User: The target is a Bacillales transposase, possibly a single domain: ISDAHSGLIKSIKSQFIDSSWQRCTFHFLKNIVEKFPKKNSKEARMLLKSIFQAPTYRHAVQLKDEFIAQYESNPKYVEAIKILDEGFEDASQFYRFPA

The starting antibody Fv is: VH: QVQLQESGPGLVKPSETLSLTCSVSGASVDDDAWIWIRQPAGKGLEWIGRFTDSVLIVYNPSLRSRVTMSVDTSKNQFSLKLTSVTAADTAVYYCARIYTGRGSGYYLDYWGQGTLVTVSS VL: DIQMTQSPATLSASVGDRVSITCRASQSIGVNLAWYQQKPGKAPKLLIYKASNLQSGVPSRFSGSGSGSEFTLTISSLQPDDFAIYYCQQLRILSSTFGQGTKVEIK

Here is the predicted structure of the unmutated complex.
């Protein structure tokens, strides 16, 4: 990733410091970002980042549903949404564990 | 049945802070997204700010420097503060629920009745 | 920010008329567009969501169409209860704007 994606990847890395779940979530988000349009995707990248910054699973689900609702009718995001929708449960397993 | 009710002072002096609270019943403020909207007399609707709990709070850029929203989950309420008010801030203020769902998109399905706030000496 | 422009601002019509209101977005919003009806002294009421889906309890004479940046609300046969102000709204996570409103009044 040589352009707008690199900033999001660095931001994701700086927010995941302590577990193997962070590595799985990082790869998941990276795969989604790779399917974003190369131009005019700053909003989408920011919103995607916020999903796994949510303090609880419930809020992460809510933000994921908001992202899908906003972008589901934009053909440039169809593949990204498919990855997000199909992989979200696996990537969010860390919410099941107490702090 | 979801119900929303705005409350707060109906009269605010210029340069002071307008404060409003939306009380929610039939749903939890944690469960949905929520929005404040205002309407000056005889004019159109203007969004003020929205939030999804404490995770994502977004303000209308035209008001961002003067607006703060907050949530009190123990009382099932969310609140609006607008600082340095002028007569231009006189309006009916509404709170509403943002429904979001797969295949349904975004829309405001439940609204409060609205409360008039007058900014006057 | 996304500007929403409604036309016309005012529409005079008779009971039974077919009326249409147009809403244009300053950039593409897909189908993320809702229509509301507001009567004097009351909060707006949702009519149409996702550009073309009729909200439960709304009469079938109301319909919505469009995608991208141009949308239309149509009332196929105007009834006395339909004289009101109509607003379109785009609602996105980072932005929510209304059109300026269209007043439908008795001719």
């Amino acid at each position: 990733i040589s352009d707008a994606h690199s900033g999001l990847i660095k931001s994701i890395k700086s927010q995941f410091i302590d577990s193997s779940w962070q590595r799985c979530t990082f790869h998941f988000l990276k795969n989604i970002v790779e399917k974003f349009p190369k131009k005019n995707s700053k909003e989408a990248r920011m919103l995607l980042k916020s999903i796994f910054q949510a303090p609880t699973y419930r809020h992460a689900v809510q933000l994921k549903d908001e992202f899908i609702a906003q972008y589901e009718s934009n053909p440039k995001y169809v593949e990204a949404i498919k990855i997000l929708d199909e992989g979200f449960e696996d990537a969010s397993q860390f919410y099941r564990f107490p702090a | 049945q979801v119900q929303l009710q705005e409350s707060g002072p109906g009269l605010v002096k210029p340069s002071e802070t307008l404060s409003l609270t939306c009380s929610v019943s039939g749903a939890s403020v944690d469960d949905d997204a929520w929005i404040w909207i205002r309407q000056p007399a005889g004019k159109g609707l203007e969004w003020i700010g929205r939030f999804t709990d404490s995770v994502l709070i977004v303000y209308n850029p035209s008001l961002r420097s003067r607006v703060t929203m907050s949530v009190d989950t123990s009382k099932n309420q969310f609140s609006l503060k607008l600082t340095s008010v002028t007569a231009a801030d006189t309006a009916v203020y509404y709170c509403a629920r943002i429904y979001t769902g797969r295949g349904s998109g975004y829309y405001l399905d439940y609204w409060g009745q609205g409360t008039l706030v007058t900014v006057s000496s | 920010d996304i500007q929403m422009t409604q036309s016309p601002a005012t529409l005079s019509a008779s009971v039974g008329d077919r009326v249409s209101i147009t809403c244009r977005a300053s950039q593409s919003i897909g189908v993320n567009l809702a229509w509301y009806q507001q009567k004097p002294g009351k909060a707006p009421k949702l009519l149409i969501y996702k550009a073309s889906n009729l909200q439960s309890g709304v009469p079938s004479r109301f319909s919505g169409s469009g995608s991208g940046s141009e949308f239309t609300l149509t009332i196929s046969s105007l009834q006395p209860d339909d004289f009101a102000i109509y607003y379109c709204q785009q609602l996105r996570i980072l932005s929510s704007t209304f059109g300026q409103g269209t007043k439908v009044e008795i001719k």

Where do they meet?

Reply: The site is mostly helical, running along target residues R58 to E72 and taking in E43, L47 and D85. Numbering is sequential along each chain; antibody residues are marked VH or VL, and unmarked ones are the target's. All structures and binding effects here are computed, so experiments might show something different.

User: What do VH D31R and T52L do together?

Reply: VH D31 has a salt bridge to R58 and a backbone hydrogen bond with Q62, while VH T52 touches Q62 and L63 and hydrogen-bonds to E66. The pair is predicted to weaken binding. No reliable pose emerges; repulsion from R58 or loss of the threonine hydroxyl could be responsible.

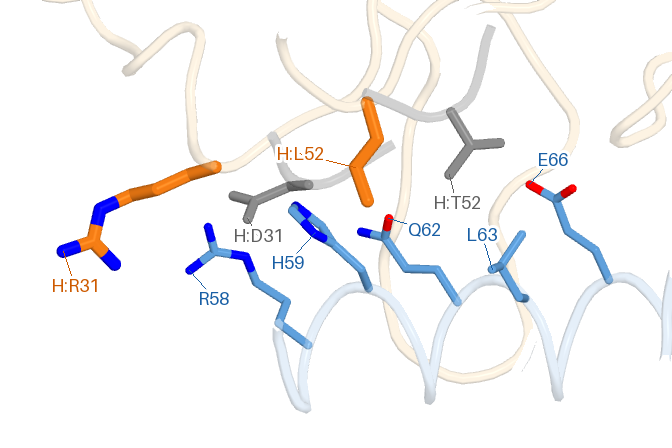
VH D31R and T52L near R58, Q62 and E66, with old side chains gray, new ones orange and target residues blue. Dashes in these pictures mark polar contacts in a single prediction; the discussion ignores those that don't recur across predictions.

User: What about VH D32E?

Reply: The aspartate only grazes Q62. Predicted binding is reduced, so the start remains the incumbent. The variant's placement is uncertain, and so slight a contact offers no explanation.

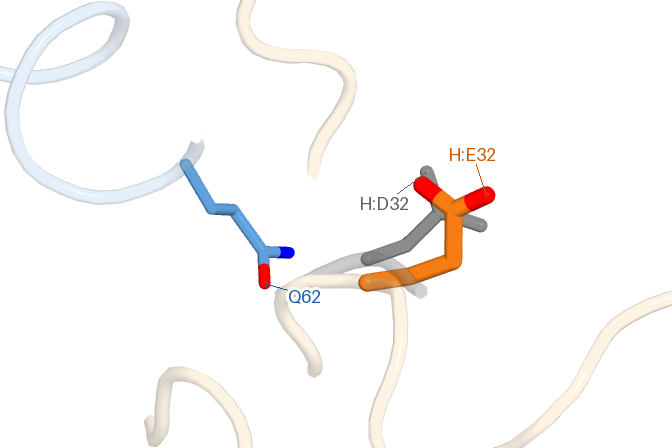
VH D32E beside Q62, overlaid on the incumbent's pose.

User: And VH G103P?

Reply: The glycine backbone hydrogen-bonds to E72. This variant is less likely to bind, by the model. Its pose is unresolved, but proline lacks an amide hydrogen and restricts the backbone, either of which could disrupt that bond.

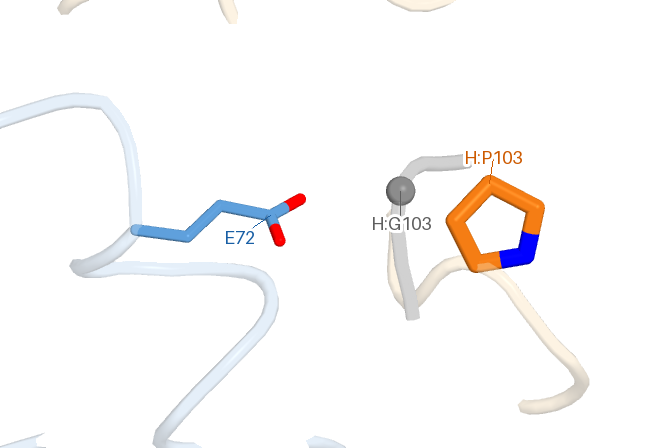
VH G103P beside E72, overlaid on the incumbent's pose.

User: How does VH Y106M fare?

Reply: This CDR-H3 tyrosine lies against E66 and A69 and hydrogen-bonds to the E66 backbone. The mutation is predicted to strengthen binding greatly, making this the incumbent. Methionine contacts E66 and Q70, while VH D30 gains a hydrogen bond to H59 and VH T100 reaches D65. A slimmer, flexible side chain may let the loops settle better against the helix.

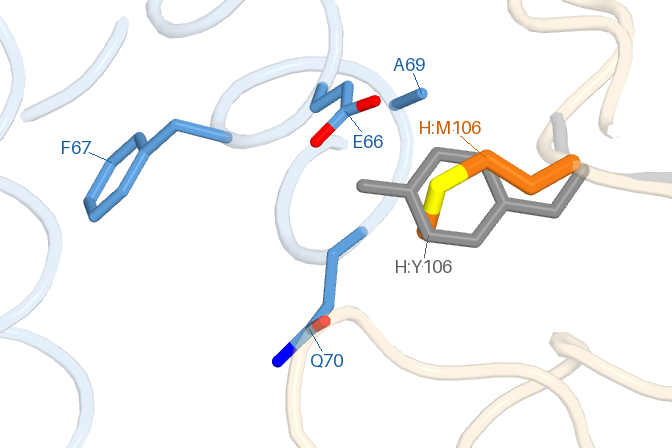
VH Y106M with E66, A69 and Q70.

User: What if VH D32N and T100V are added?

Reply: In the incumbent, VH D32 has a backbone hydrogen bond with Q62, and VH T100 rests on D65 and E66. Predicted binding is improved, and both mutations carry forward. Asparagine only brushes Q62, valine keeps the threonine's contacts, and the hydrogen bond to H59 passes from VH D30 to VH D53. Shedding negative charge near an acidic surface may help, as may nonpolar packing, but their shares cannot be separated.

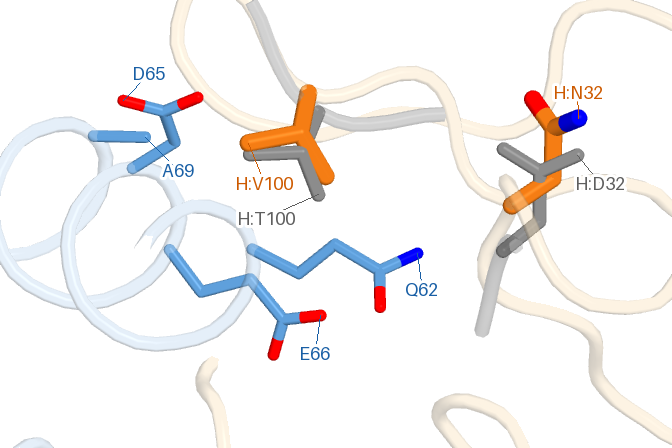
VH D32N and T100V with Q62, D65 and E66.

User: What does VH M106Y do in this background?

Reply: Methionine touches E66 and Q70. Restoring tyrosine is predicted to diminish binding sharply. The bond to the E66 backbone returns, but the pose shifts, parting VH V55 from H59 and VH V100 from D65. The ring's bulk seems to cost more than its hydrogen bond provides.

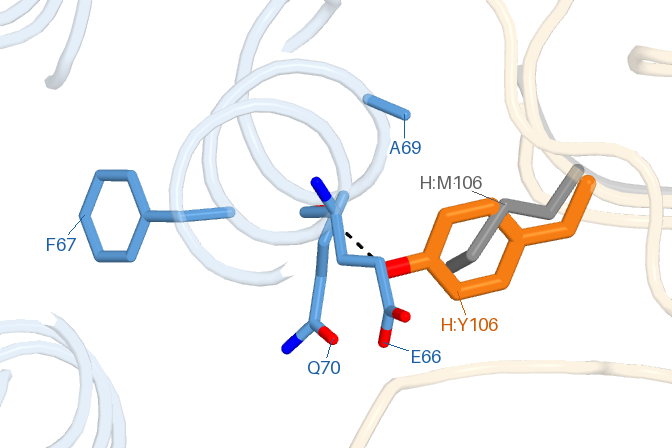
VH M106Y with E66, A69 and Q70.

User: And VH V100D?

Reply: Valine sits against D65 and E66. By the model, the variant is far less likely to bind. There is no dependable structure, but a carboxylate between two acidic residues would probably be repelled.

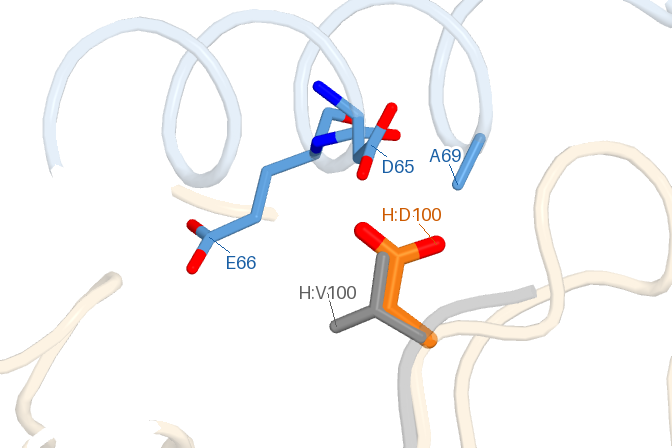
VH V100D near D65 and E66, overlaid on the incumbent's pose.

User: What about VH V100M?

Reply: It replaces the same contacts with D65 and E66, and predicted binding is greatly reduced. The new methionine touches only E66, which VH M106 no longer contacts. The longer chain may crowd its neighbor.

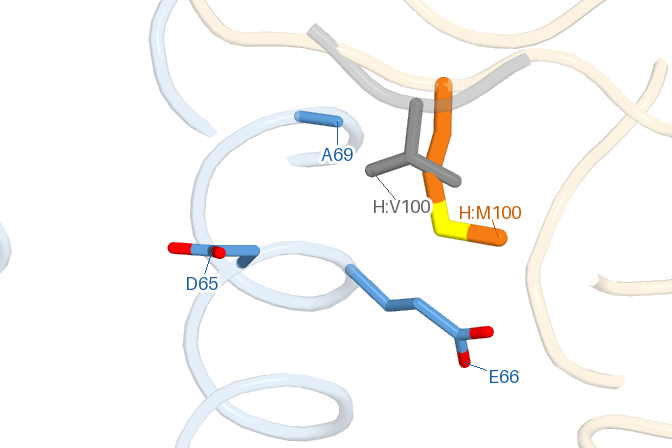
VH V100M with D65, E66 and A69.

User: What happens with VL R92Y?

Reply: This CDR-L3 arginine forms a salt bridge with E43 and leans on Q70. Tyrosine is predicted to weaken binding substantially. It contacts Y71 instead, and the antibody shifts, taking VH V55 off P55 and H59. Accommodating a rigid ring may disturb the wider interface.

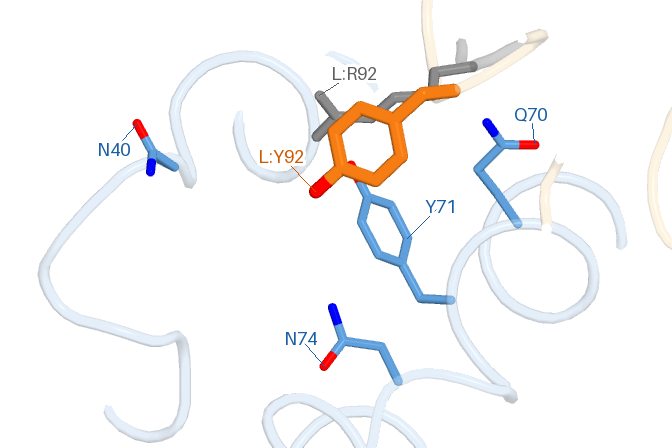
VL R92Y near Q70 and Y71, with the incumbent overlaid on the variant's pose.

User: And VH L56I with G105N?

Reply: VH L56 contacts L63, and VH G105 skims A69 and E72. Predicted binding is much reduced, with no trustworthy pose. Altered branching beside L63 or a side chain where glycine was could spoil the fit; neither is isolated.

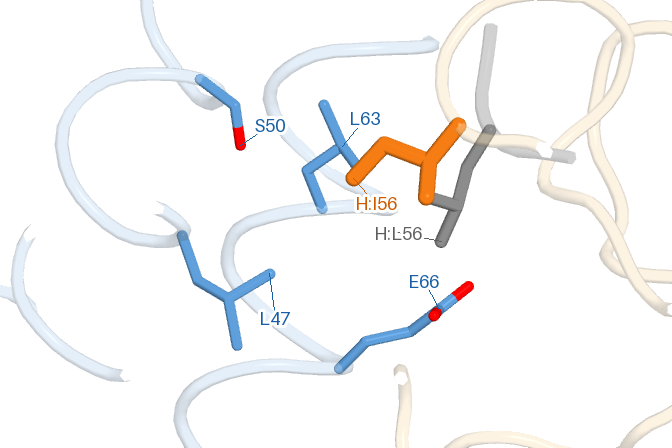
VH L56I with L47, S50, L63 and E66.

User: How about VL L94F?

Reply: Leucine nestles against E43 and L47. The mutation is predicted to diminish binding strongly. Phenylalanine keeps both contacts and adds M46, but VH M106 loses E66. The larger group may wedge the surfaces apart elsewhere.

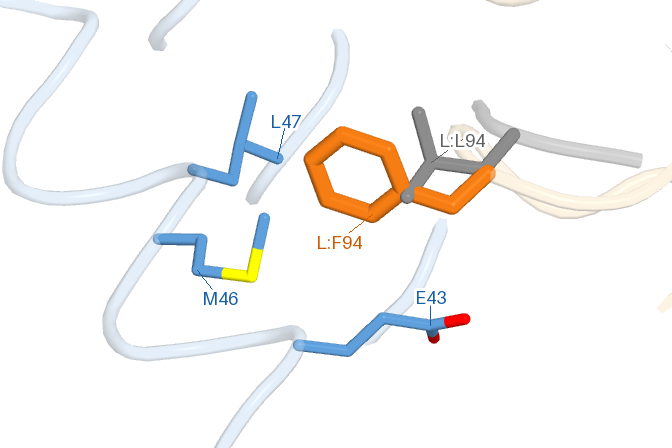
VL L94F with E43, M46 and L47.

User: What does VH N32R do?

Reply: Asparagine makes only glancing contact with Q62. Predicted binding is essentially unchanged, and the incumbent stays. Arginine hardly reaches Q62 either, so its charge apparently finds no partner.

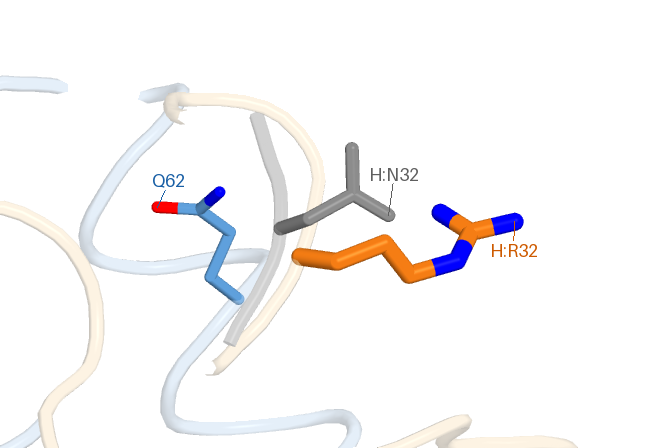
VH N32R beside Q62.

User: And VL R92L?

Reply: Arginine, as before, pairs with E43 and touches Q70. Leucine is predicted to boost binding and joins the incumbent. It keeps the Q70 contact, although the E43 salt bridge disappears, as does one between VL K50 and E72. Those losses do not explain a gain; perhaps leucine is cheaper to bury than arginine and easier to fit than tyrosine.

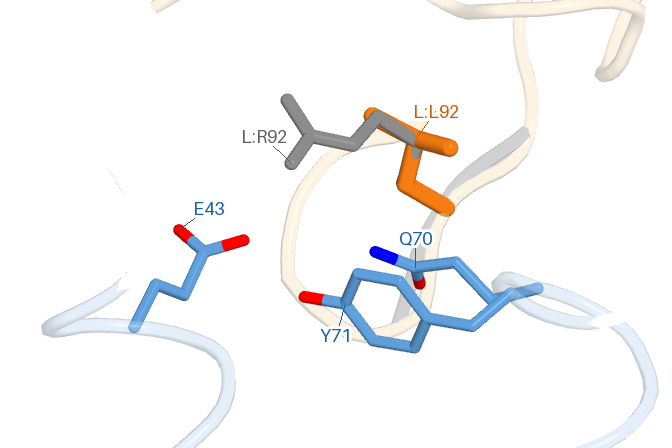
VL R92L with E43, Q70 and Y71.

User: What about VH D30E?

Reply: The aspartate has a salt bridge to R58 and a backbone hydrogen bond with Q62. The variant is about as likely to bind, by the model, and is not kept. Glutamate retains only the backbone bond. Neighboring VH D31 also pairs with R58, which may cushion the loss.

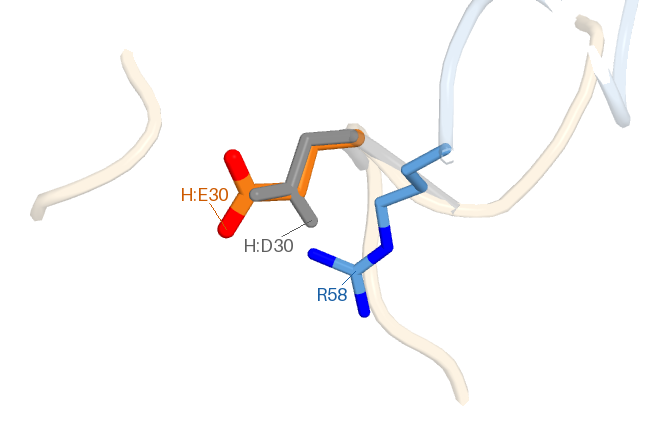
VH D30E beside R58.

User: How does VL K50T fare?

Reply: This CDR-L2 lysine now hydrogen-bonds to S73. Threonine is predicted to weaken binding severely. Its contacts cannot be assigned reliably, but it is probably too short to reach S73, and it removes a positive charge near E72.

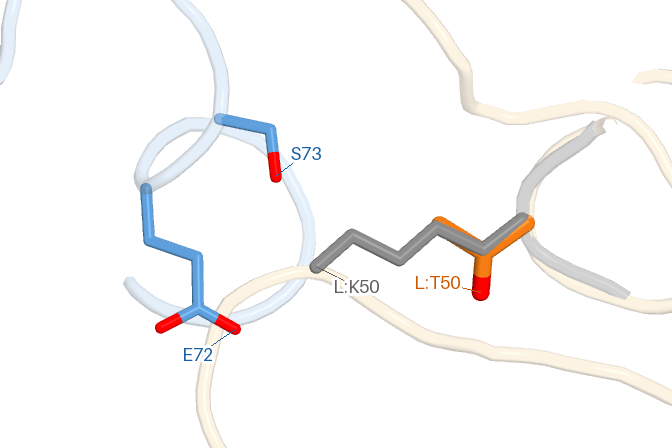
VL K50T near E72 and S73, overlaid on the incumbent's pose.

User: And VH D53S?

Reply: The aspartate rests against H59 and hydrogen-bonds to it. Predicted binding is about the same, so aspartate stays. Serine bonds to Q62 instead, while VH D30 trades R58 for H59. These polar exchanges appear to balance out.

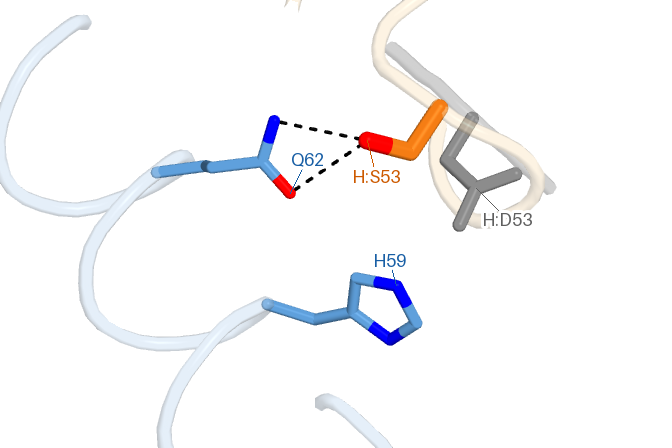
VH D53S with H59 and Q62.

User: What does VH T52R do?

Reply: Threonine touches Q62 and hydrogen-bonds to E66. The mutation leaves predicted binding roughly unchanged and is not adopted. Arginine keeps Q62 and forms a salt bridge with E66, but packing is lost between VH D53 and H59 and between VH V55 and L63, plausibly cancelling the benefit.

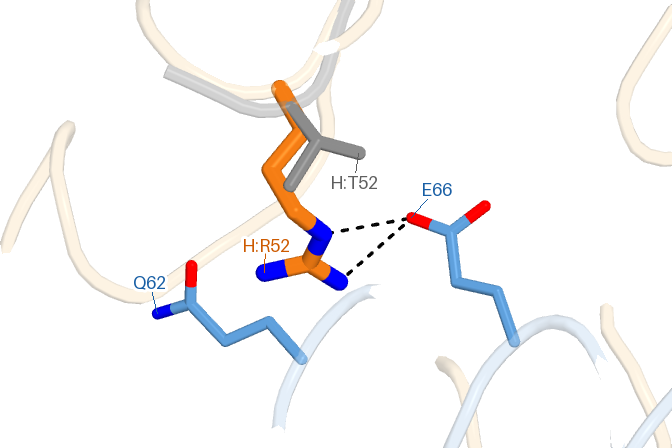
VH T52R with Q62 and E66.

User: Which design is best overall?

Reply: The one carrying VH D32N, T100V and Y106M with VL R92L, whose predicted binding is greatly improved over the start and whose interface is modelled with confidence: VH: QVQLQESGPGLVKPSETLSLTCSVSGASVDDNAWIWIRQPAGKGLEWIGRFTDSVLIVYNPSLRSRVTMSVDTSKNQFSLKLTSVTAADTAVYYCARIYVGRGSGMYLDYWGQGTLVTVSS VL: DIQMTQSPATLSASVGDRVSITCRASQSIGVNLAWYQQKPGKAPKLLIYKASNLQSGVPSRFSGSGSGSEFTLTISSLQPDDFAIYYCQQLLILSSTFGQGTKVEIK

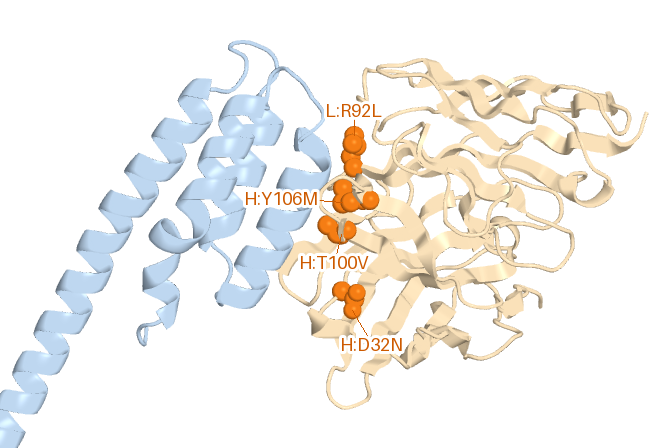
The whole complex, with the target pale blue, the antibody pale orange and side chains that differ from the start as orange spheres.

User: What does this target want from a binder?

Reply: The predictions favor modestly sized nonpolar side chains against the helix from D65 to Q70. Methionine at VH 106 has the clearest support, followed by leucine at VL 92. Valine suits VH 100 far better than aspartate or methionine, though its advantage over threonine is not isolated. VH V55 and L56 cover L63, and VL I93 and L94 cover L47.

Around that packing, the favored design has complementary polar groups: VH R50 at E66, VH R102 at E72 and D85, and VH D30 and D31 at R58. The predictions also favor keeping lysine at VL 50 and glycine at VH 103, while tolerating some polar swaps at VH 30, 32, 52 and 53.

They disfavor aromatic rings at VH 106, VL 92 and VL 94, negative charge or extra length at VH 100, glutamate at VH 32 and proline at VH 103. In these models, an added contact is worth little when it unsettles the packing elsewhere.